The patch of alpha-cobratoxin covered by this nanobody was a face of strands and loops ending in a short helix, with exposed aromatic side chains among positive and negative charges. Everything said here about binding comes from computed structures and outcomes, with nothing measured.

Toxin sequence: IRCFITPDITSKDCPNGHVCYTKTWCDAFCSIRGKRVDLGCAATCPTVKTGVDIQCCSTDNCNPFPTRKRP

Starting nanobody: QVQLQESGGGSVQAGGSLKLSCAASGRIYIIDDMGWFRQAPGQDREFVATIRYGGNTEYADSVKGRFTISRDNAKNTGYLQMNSLKPEDTAVYYCAAIVRLPDEPSGSDDYWGQGTQVTVSS

Folding the sequences together gives this model.
Amino acid sequence: IRCFITPDITSKDCPNGHVCYTKTWCDAFCSIRGKRVDLGCAATCPTVKTGVDIQCCSTDNCNPFPTRKRP
Amino acid sequence: QVQLQESGGGSVQAGGSLKLSCAASGRIYIIDDMGWFRQAPGQDREFVATIRYGGNTEYADSVKGRFTISRDNAKNTGYLQMNSLKPEDTAVYYCAAIVRLPDEPSGSDDYWGQGTQVTVSS
């Protein structure tokens, strides 16, 4: 499966059976720069802490960088 | 697993200089960002400076022109050169870093140091 991976924001091959993910969260610099977005792949959809958003998907390049519009 | 250790704090007269260091140790793939925050007694923690892996910097308006952030990627260490210090700069300074671990290099987490005291006397 091919997934987008930060920081390069390039599509790379990930091992068979992996999923792509988009992780959106407030890091230490959230008050300055807004929420951080990590794109990557993992063997299973990662478990995250409260307040962290994670979206997983299983098709090639299904995890593009989200739009910058916010509510 | 990852630890940040601040050093270089202390007491100095107004107009003086100090250089803080933040050494990251443990299992580290890449440090995306390093930065400094400060908190004076009875105040909210405030942003001071940050530097990205590629060297881009940002500063709080209150410290621009007086403080310089830098990093040595080979040593996983960040630095804050503080010049023209004022009594208003008195605070505990905290290092923060956004770190990628070898086990999950596409993801990241934030880490914080314990803080180092900076005291500027008039």

Numbering is sequential along each chain, with no antibody scheme. The nanobody's CDR3 loop lay across the toxin's strands, while CDR1, CDR2 and the framework surrounded toxin Phe29, Ile32, Arg33 and Arg36. Each candidate carried changes to the nanobody and was compared with the reference, the best design up to that point.

The first candidate, G54N + S106G + D110S, had a positive predicted effect. In CDR3, Ser106 had hydrogen-bonded to toxin Tyr21, whereas Gly106 bonded through its backbone to toxin Thr6. Neighbouring Pro105 gained contacts with toxin Ile5 and Tyr21. Ser110 kept a bond to the toxin's Ala28 backbone but lacked the aspartate's packing on Trp25, and CDR2 position 54 made no lasting contact either way. Glycine may have let the loop settle, though no change was isolated. All three entered the reference.

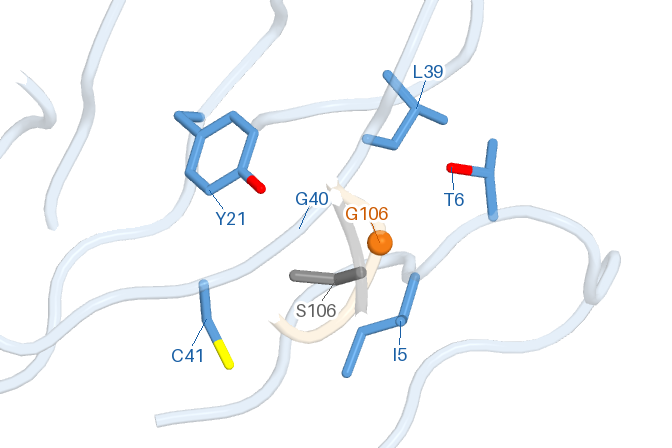
S106G near toxin Ile5, Thr6 and Tyr21, with the old side chain gray, the new one orange and toxin residues blue. These views use one predicted model apiece and draw its polar contacts as dashes; the text goes by what most predictions agree on, which may be fewer bonds.

With T50D + A96R + R100F, the predicted effect was strongly negative, and no reliable pose emerged. Previously, Thr50 in CDR2 had rested on toxin Phe29, Ala96 had grazed toxin Ala28 and Phe29, and Arg100 had bonded to the toxin's Thr6 backbone. Placing charges beside an aromatic ring while removing a hydrogen-bond donor could explain the loss.

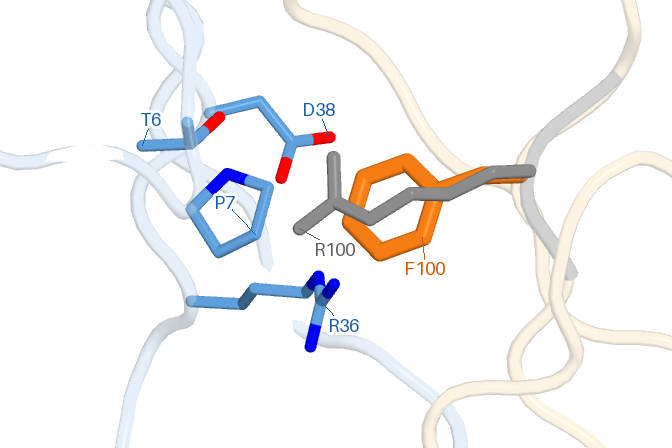
R100F laid onto the earlier pose, with toxin Thr6, Pro7, Arg36 and Asp38.

S108D alone was negative in the prediction. Ser108 in CDR3 had hydrogen-bonded to toxin Lys23, Arg36 and Asp38. Aspartate retained only the backbone bond to Lys23 and brought its negative charge close to Asp38. Repulsion probably disturbed the loop, since nanobody Pro105 and Gly106 also changed partners.

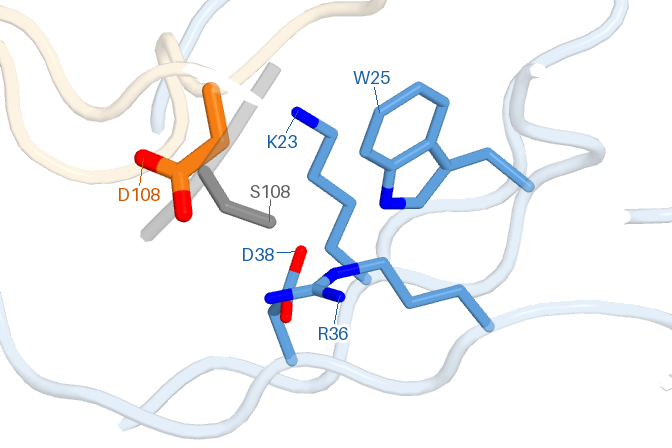
S108D among toxin Lys23, Trp25, Arg36 and Asp38.

A large negative effect was predicted for I98F + G106L + S108Y, all in CDR3. Phe98 packed on toxin Trp25 in place of Asp27, Leu106 traded the bond to toxin Thr6 for packing on Pro7, and Tyr108 lay against toxin Trp25 and Asp38 without the serine's hydrogen bonds. Nanobody Asp32 also lost its salt bridge to toxin Arg36. The added bulk apparently did not repay the missing polar contacts.

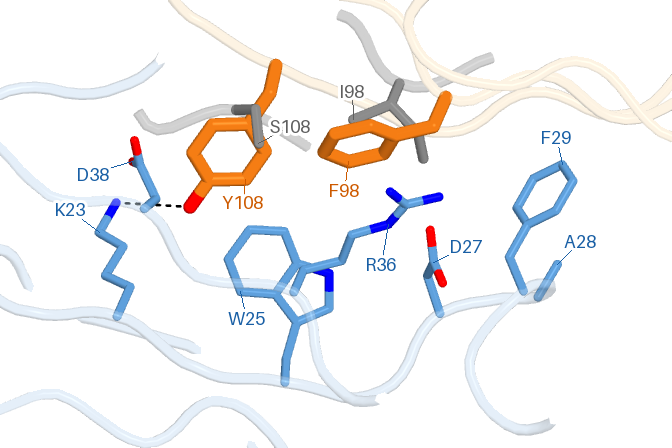
I98F and S108Y near toxin Trp25, Phe29, Arg36 and Asp38.

I98Y by itself produced a strongly negative predicted effect. Isoleucine had fitted against toxin Asp27, Phe29 and Arg36, while tyrosine exchanged Asp27 for Trp25. As with Phe98, nanobody Asp32 lost its bridge to toxin Arg36, and nanobody Arg100 its bond to toxin Thr6. An aromatic ring here seemed too large to leave neighbouring contacts intact.

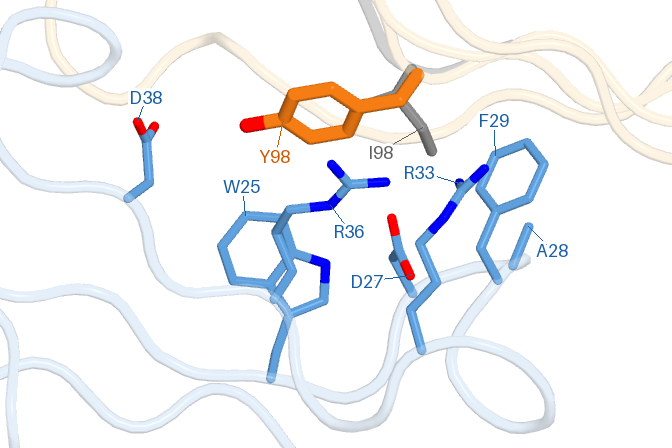
I98Y with toxin Trp25, Asp27, Phe29 and Arg36.

For D33P + G106Y + D109I, the predicted effect was negative and large. Asp33 in CDR1 had formed salt bridges with toxin Arg33 and Arg36, but proline kept only the packing on toxin Phe29. Tyr106 left toxin Thr6 for Lys23 and Pro46, and position 109 still only brushed toxin Trp25. Lost charge pairing and a displaced CDR3 were both plausible causes.

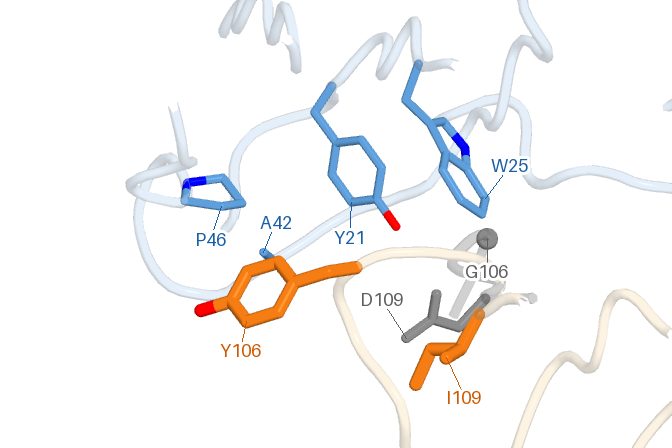
G106Y and D109I near toxin Tyr21, Trp25 and Pro46, with the old binder laid onto the new pose.

T50D + S108F + D109Q came out sharply negative in the prediction. Asp50 stayed on toxin Phe29 and gained a salt bridge to toxin Arg33, but nanobody Asp33 lost its own bridge to that arginine. Phe108 replaced the serine's hydrogen bonds with packing on toxin Trp25 and Asp38, and Gln109 made no stable contact. The new salt bridge thus appeared merely to substitute for an existing one.

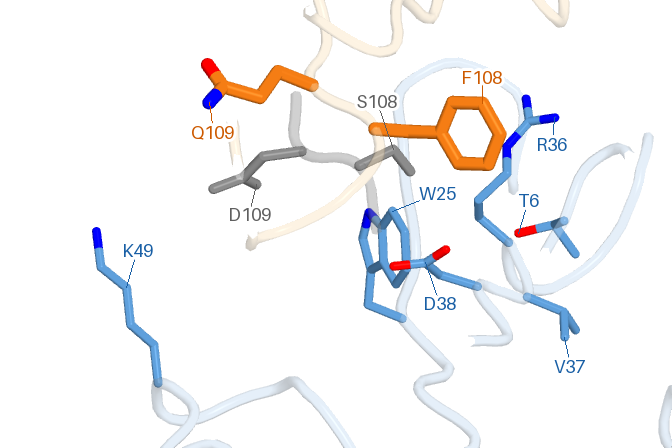
S108F and D109Q near toxin Trp25, Arg36 and Asp38.

The predicted effect of D33E + G106P + S110G was heavily negative, leaving no trustworthy pose. Glutamate lengthened the acid that had paired with toxin Arg33 and Arg36, proline restricted the backbone that had bonded to toxin Thr6, and glycine removed the side chain that had reached toxin Ala28. Any of these might have been responsible.

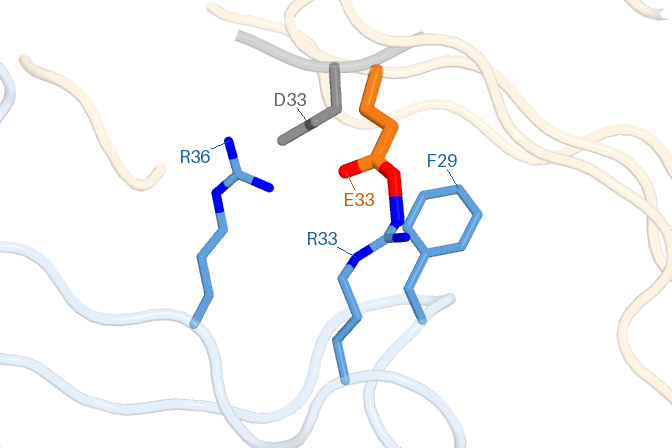
D33E with toxin Phe29, Arg33 and Arg36.

D32Q had a negative predicted effect. Asp32 in CDR1 had packed against toxin Arg36 and formed a salt bridge with it, whereas neutral glutamine only skimmed toxin Pro7 and Arg36. Nanobody Ser108 lost its bond to Arg36 too, suggesting that the aspartate helped position the arginine for other partners.

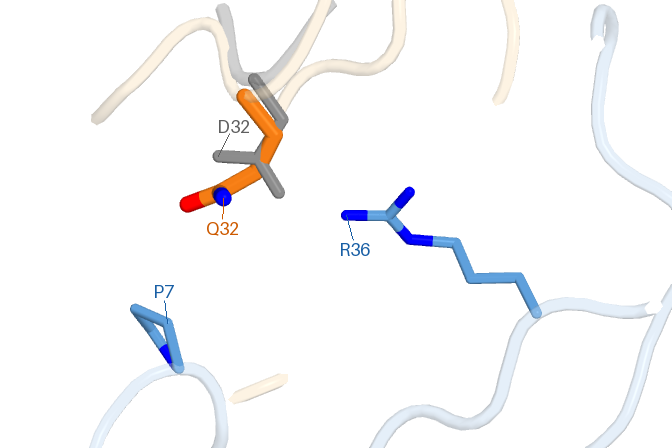
D32Q beside toxin Pro7 and Arg36.

D32E + R52K + D109T was also predicted to be negative in effect. Glu32 preserved the salt bridge to toxin Arg36 but not the packing. In CDR2, Lys52 lost the arginine's packing on toxin Arg33 while remaining near its like charge, and Thr109 stayed marginal to toxin Trp25. Conserving charge was evidently insufficient, perhaps because side-chain shape mattered as well.

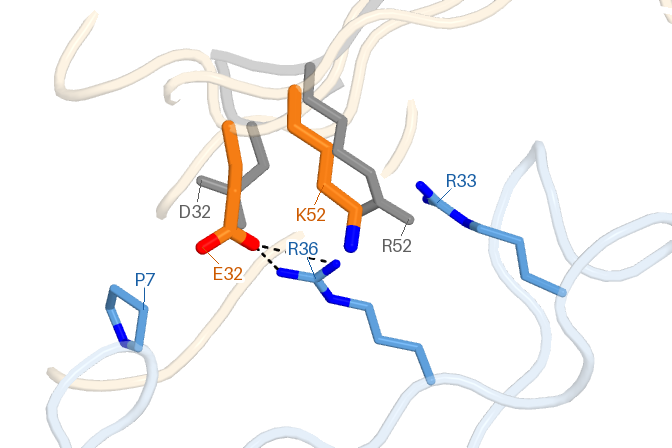
D32E and R52K with toxin Pro7, Arg33 and Arg36.

For T50Y, the predicted effect was neutral. Tyrosine extended the threonine's packing on toxin Phe29 to Ile32 and Arg33 in the helix. There seemed to be room for a ring, but the contacts did not explain why it brought no gain. Thr50 stayed in the reference.

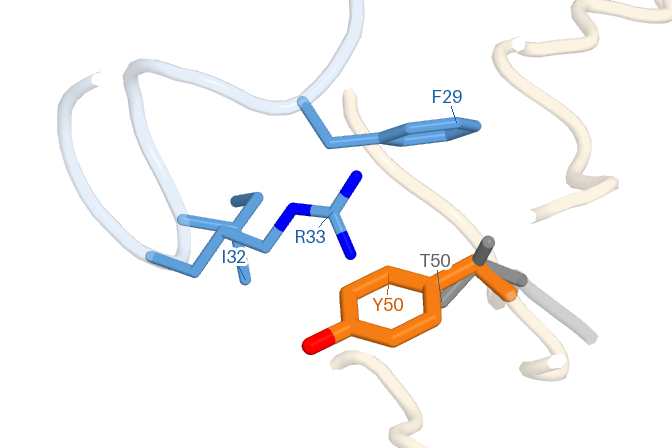
T50Y against toxin Phe29, Ile32 and Arg33.

P105R gave a positive predicted effect. Arginine kept the proline's packing on toxin Ile5 and backbone bond to Tyr21. It added a hydrogen bond to the toxin's Asp13 backbone, along with packing and a backbone-to-backbone bond at toxin Cys41. Unlike proline, arginine has a backbone NH and a long side chain that donates hydrogen bonds, which probably suited this strand edge. This candidate became the reference.

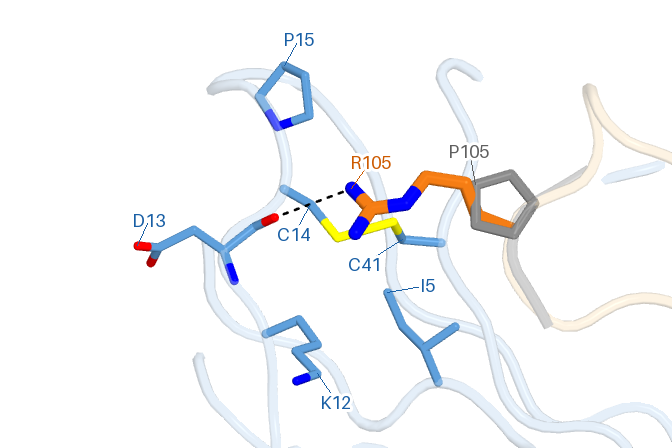
P105R near toxin Ile5, Asp13 and Cys41.

Y53R + G106S + S110D, which restored two starting residues, was strongly negative in the prediction. Arg53 in CDR2 just reached toxin Pro7, where tyrosine had made no lasting contact, and Asp110 still bonded to toxin Ala28, now packing on it too. Ser106 moved from toxin Thr6 to Tyr21, while nanobody Arg105 lost toxin Ile5 and Asp13. A side chain at 106 may have unseated its neighbour, although the other changes could have contributed.

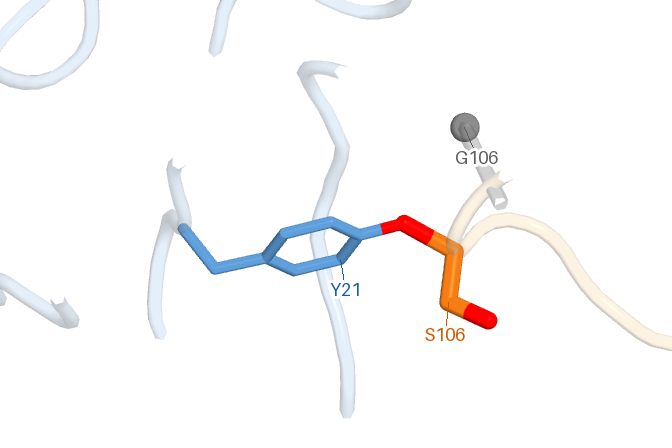
G106S beside toxin Tyr21, with the old binder laid onto the new pose.

On its own, G106Y had a large negative predicted effect. Tyrosine gave up the backbone bond to toxin Thr6 and made only glancing contact with toxin Tyr21 and Lys23. Nanobody Arg105 again lost toxin Ile5 and Asp13, and nanobody Arg100 stopped packing on toxin Thr6. This supported the idea that the loop needed glycine's small size or flexibility.

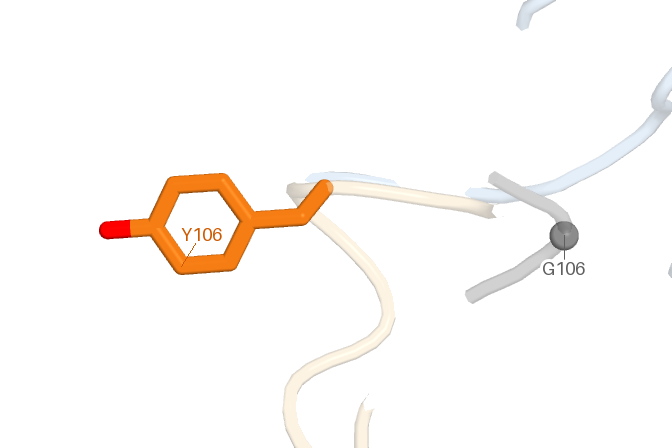
G106Y with the old binder laid onto the new pose and no toxin residue close enough to draw.

The prediction for R52S + A96T + R100A was markedly negative. Arg100 had bonded to toxin Thr6, packed on Thr6 and Pro7, and formed a salt bridge with toxin Asp38. Alanine kept none of this, and Ser52 lost contact with toxin Arg33. Thr96 packed more closely on toxin Ala28 and Phe29, apparently too little to offset removing both arginines.

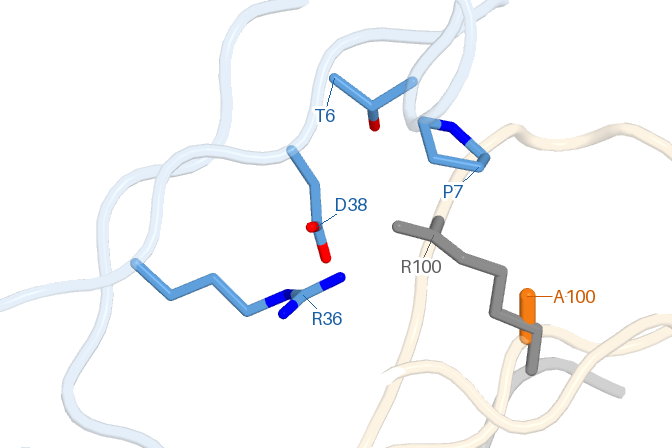
R100A with toxin Thr6, Pro7, Arg36 and Asp38.

T50S was neutral in its predicted effect. Like threonine in the current reference, serine packed on toxin Phe29 and hydrogen-bonded to toxin Arg33, so the methyl group appeared dispensable. The reference was unchanged.

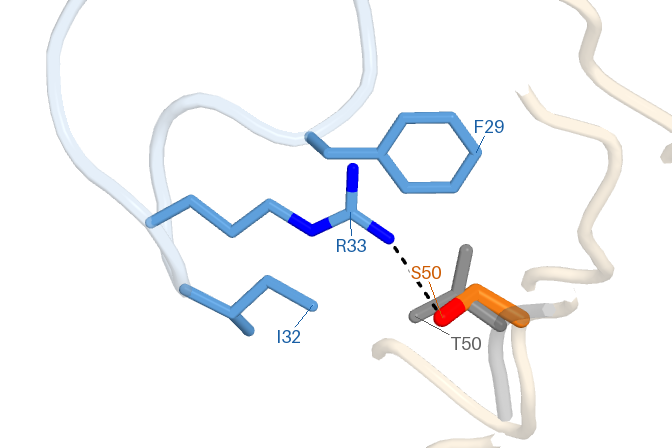
T50S with toxin Phe29, Ile32 and Arg33.

The best design overall carried G54N + P105R + S106G + D110S. Its predicted advantage over the start was large, and its modelled interface was of moderate confidence.

Final nanobody: QVQLQESGGGSVQAGGSLKLSCAASGRIYIIDDMGWFRQAPGQDREFVATIRYNGNTEYADSVKGRFTISRDNAKNTGYLQMNSLKPEDTAVYYCAAIVRLPDERGGSDSYWGQGTQVTVSS

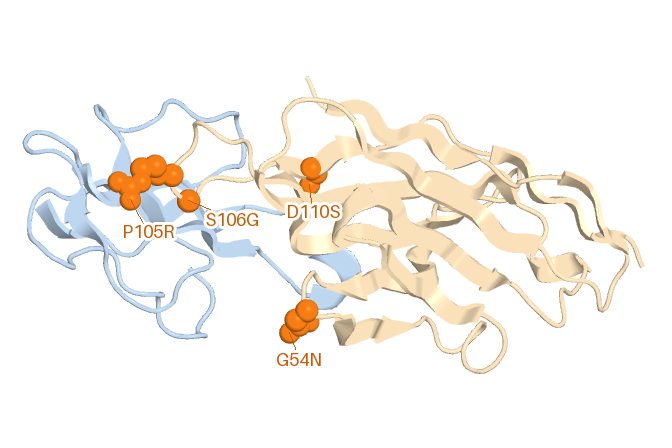
The final complex, with the toxin pale blue, the nanobody pale orange and side chains differing from the start as orange spheres.

The predictions favored a binder that met toxin Arg33 and Arg36 with acids, namely Asp32, Asp33 and Glu58, and surrounded the toxin's Ala28, Phe29 and Ile32 with Phe37, Phe47, Ile98 and Trp112. Nanobody position 50 tolerated threonine, serine or tyrosine. In CDR3, they favored long hydrogen-bond donors, with Arg100 reaching toxin Thr6 and Asp38, and Arg105 reaching toxin Asp13 and Cys41. Small residues suited the adjoining stretch, where Gly106 and Gly107 bonded through their backbones and Ser108 linked toxin Lys23, Arg36 and Asp38.

The predictions argued against an aromatic ring at nanobody position 98, bulk at 106, an acid at 108 and loss of the charge at 32. Rings at 108 and replacements of Asp33, Arg52 or Arg100 also looked unfavorable, but appeared only alongside other changes. Extra packing was generally a poor exchange for an existing hydrogen bond or salt bridge.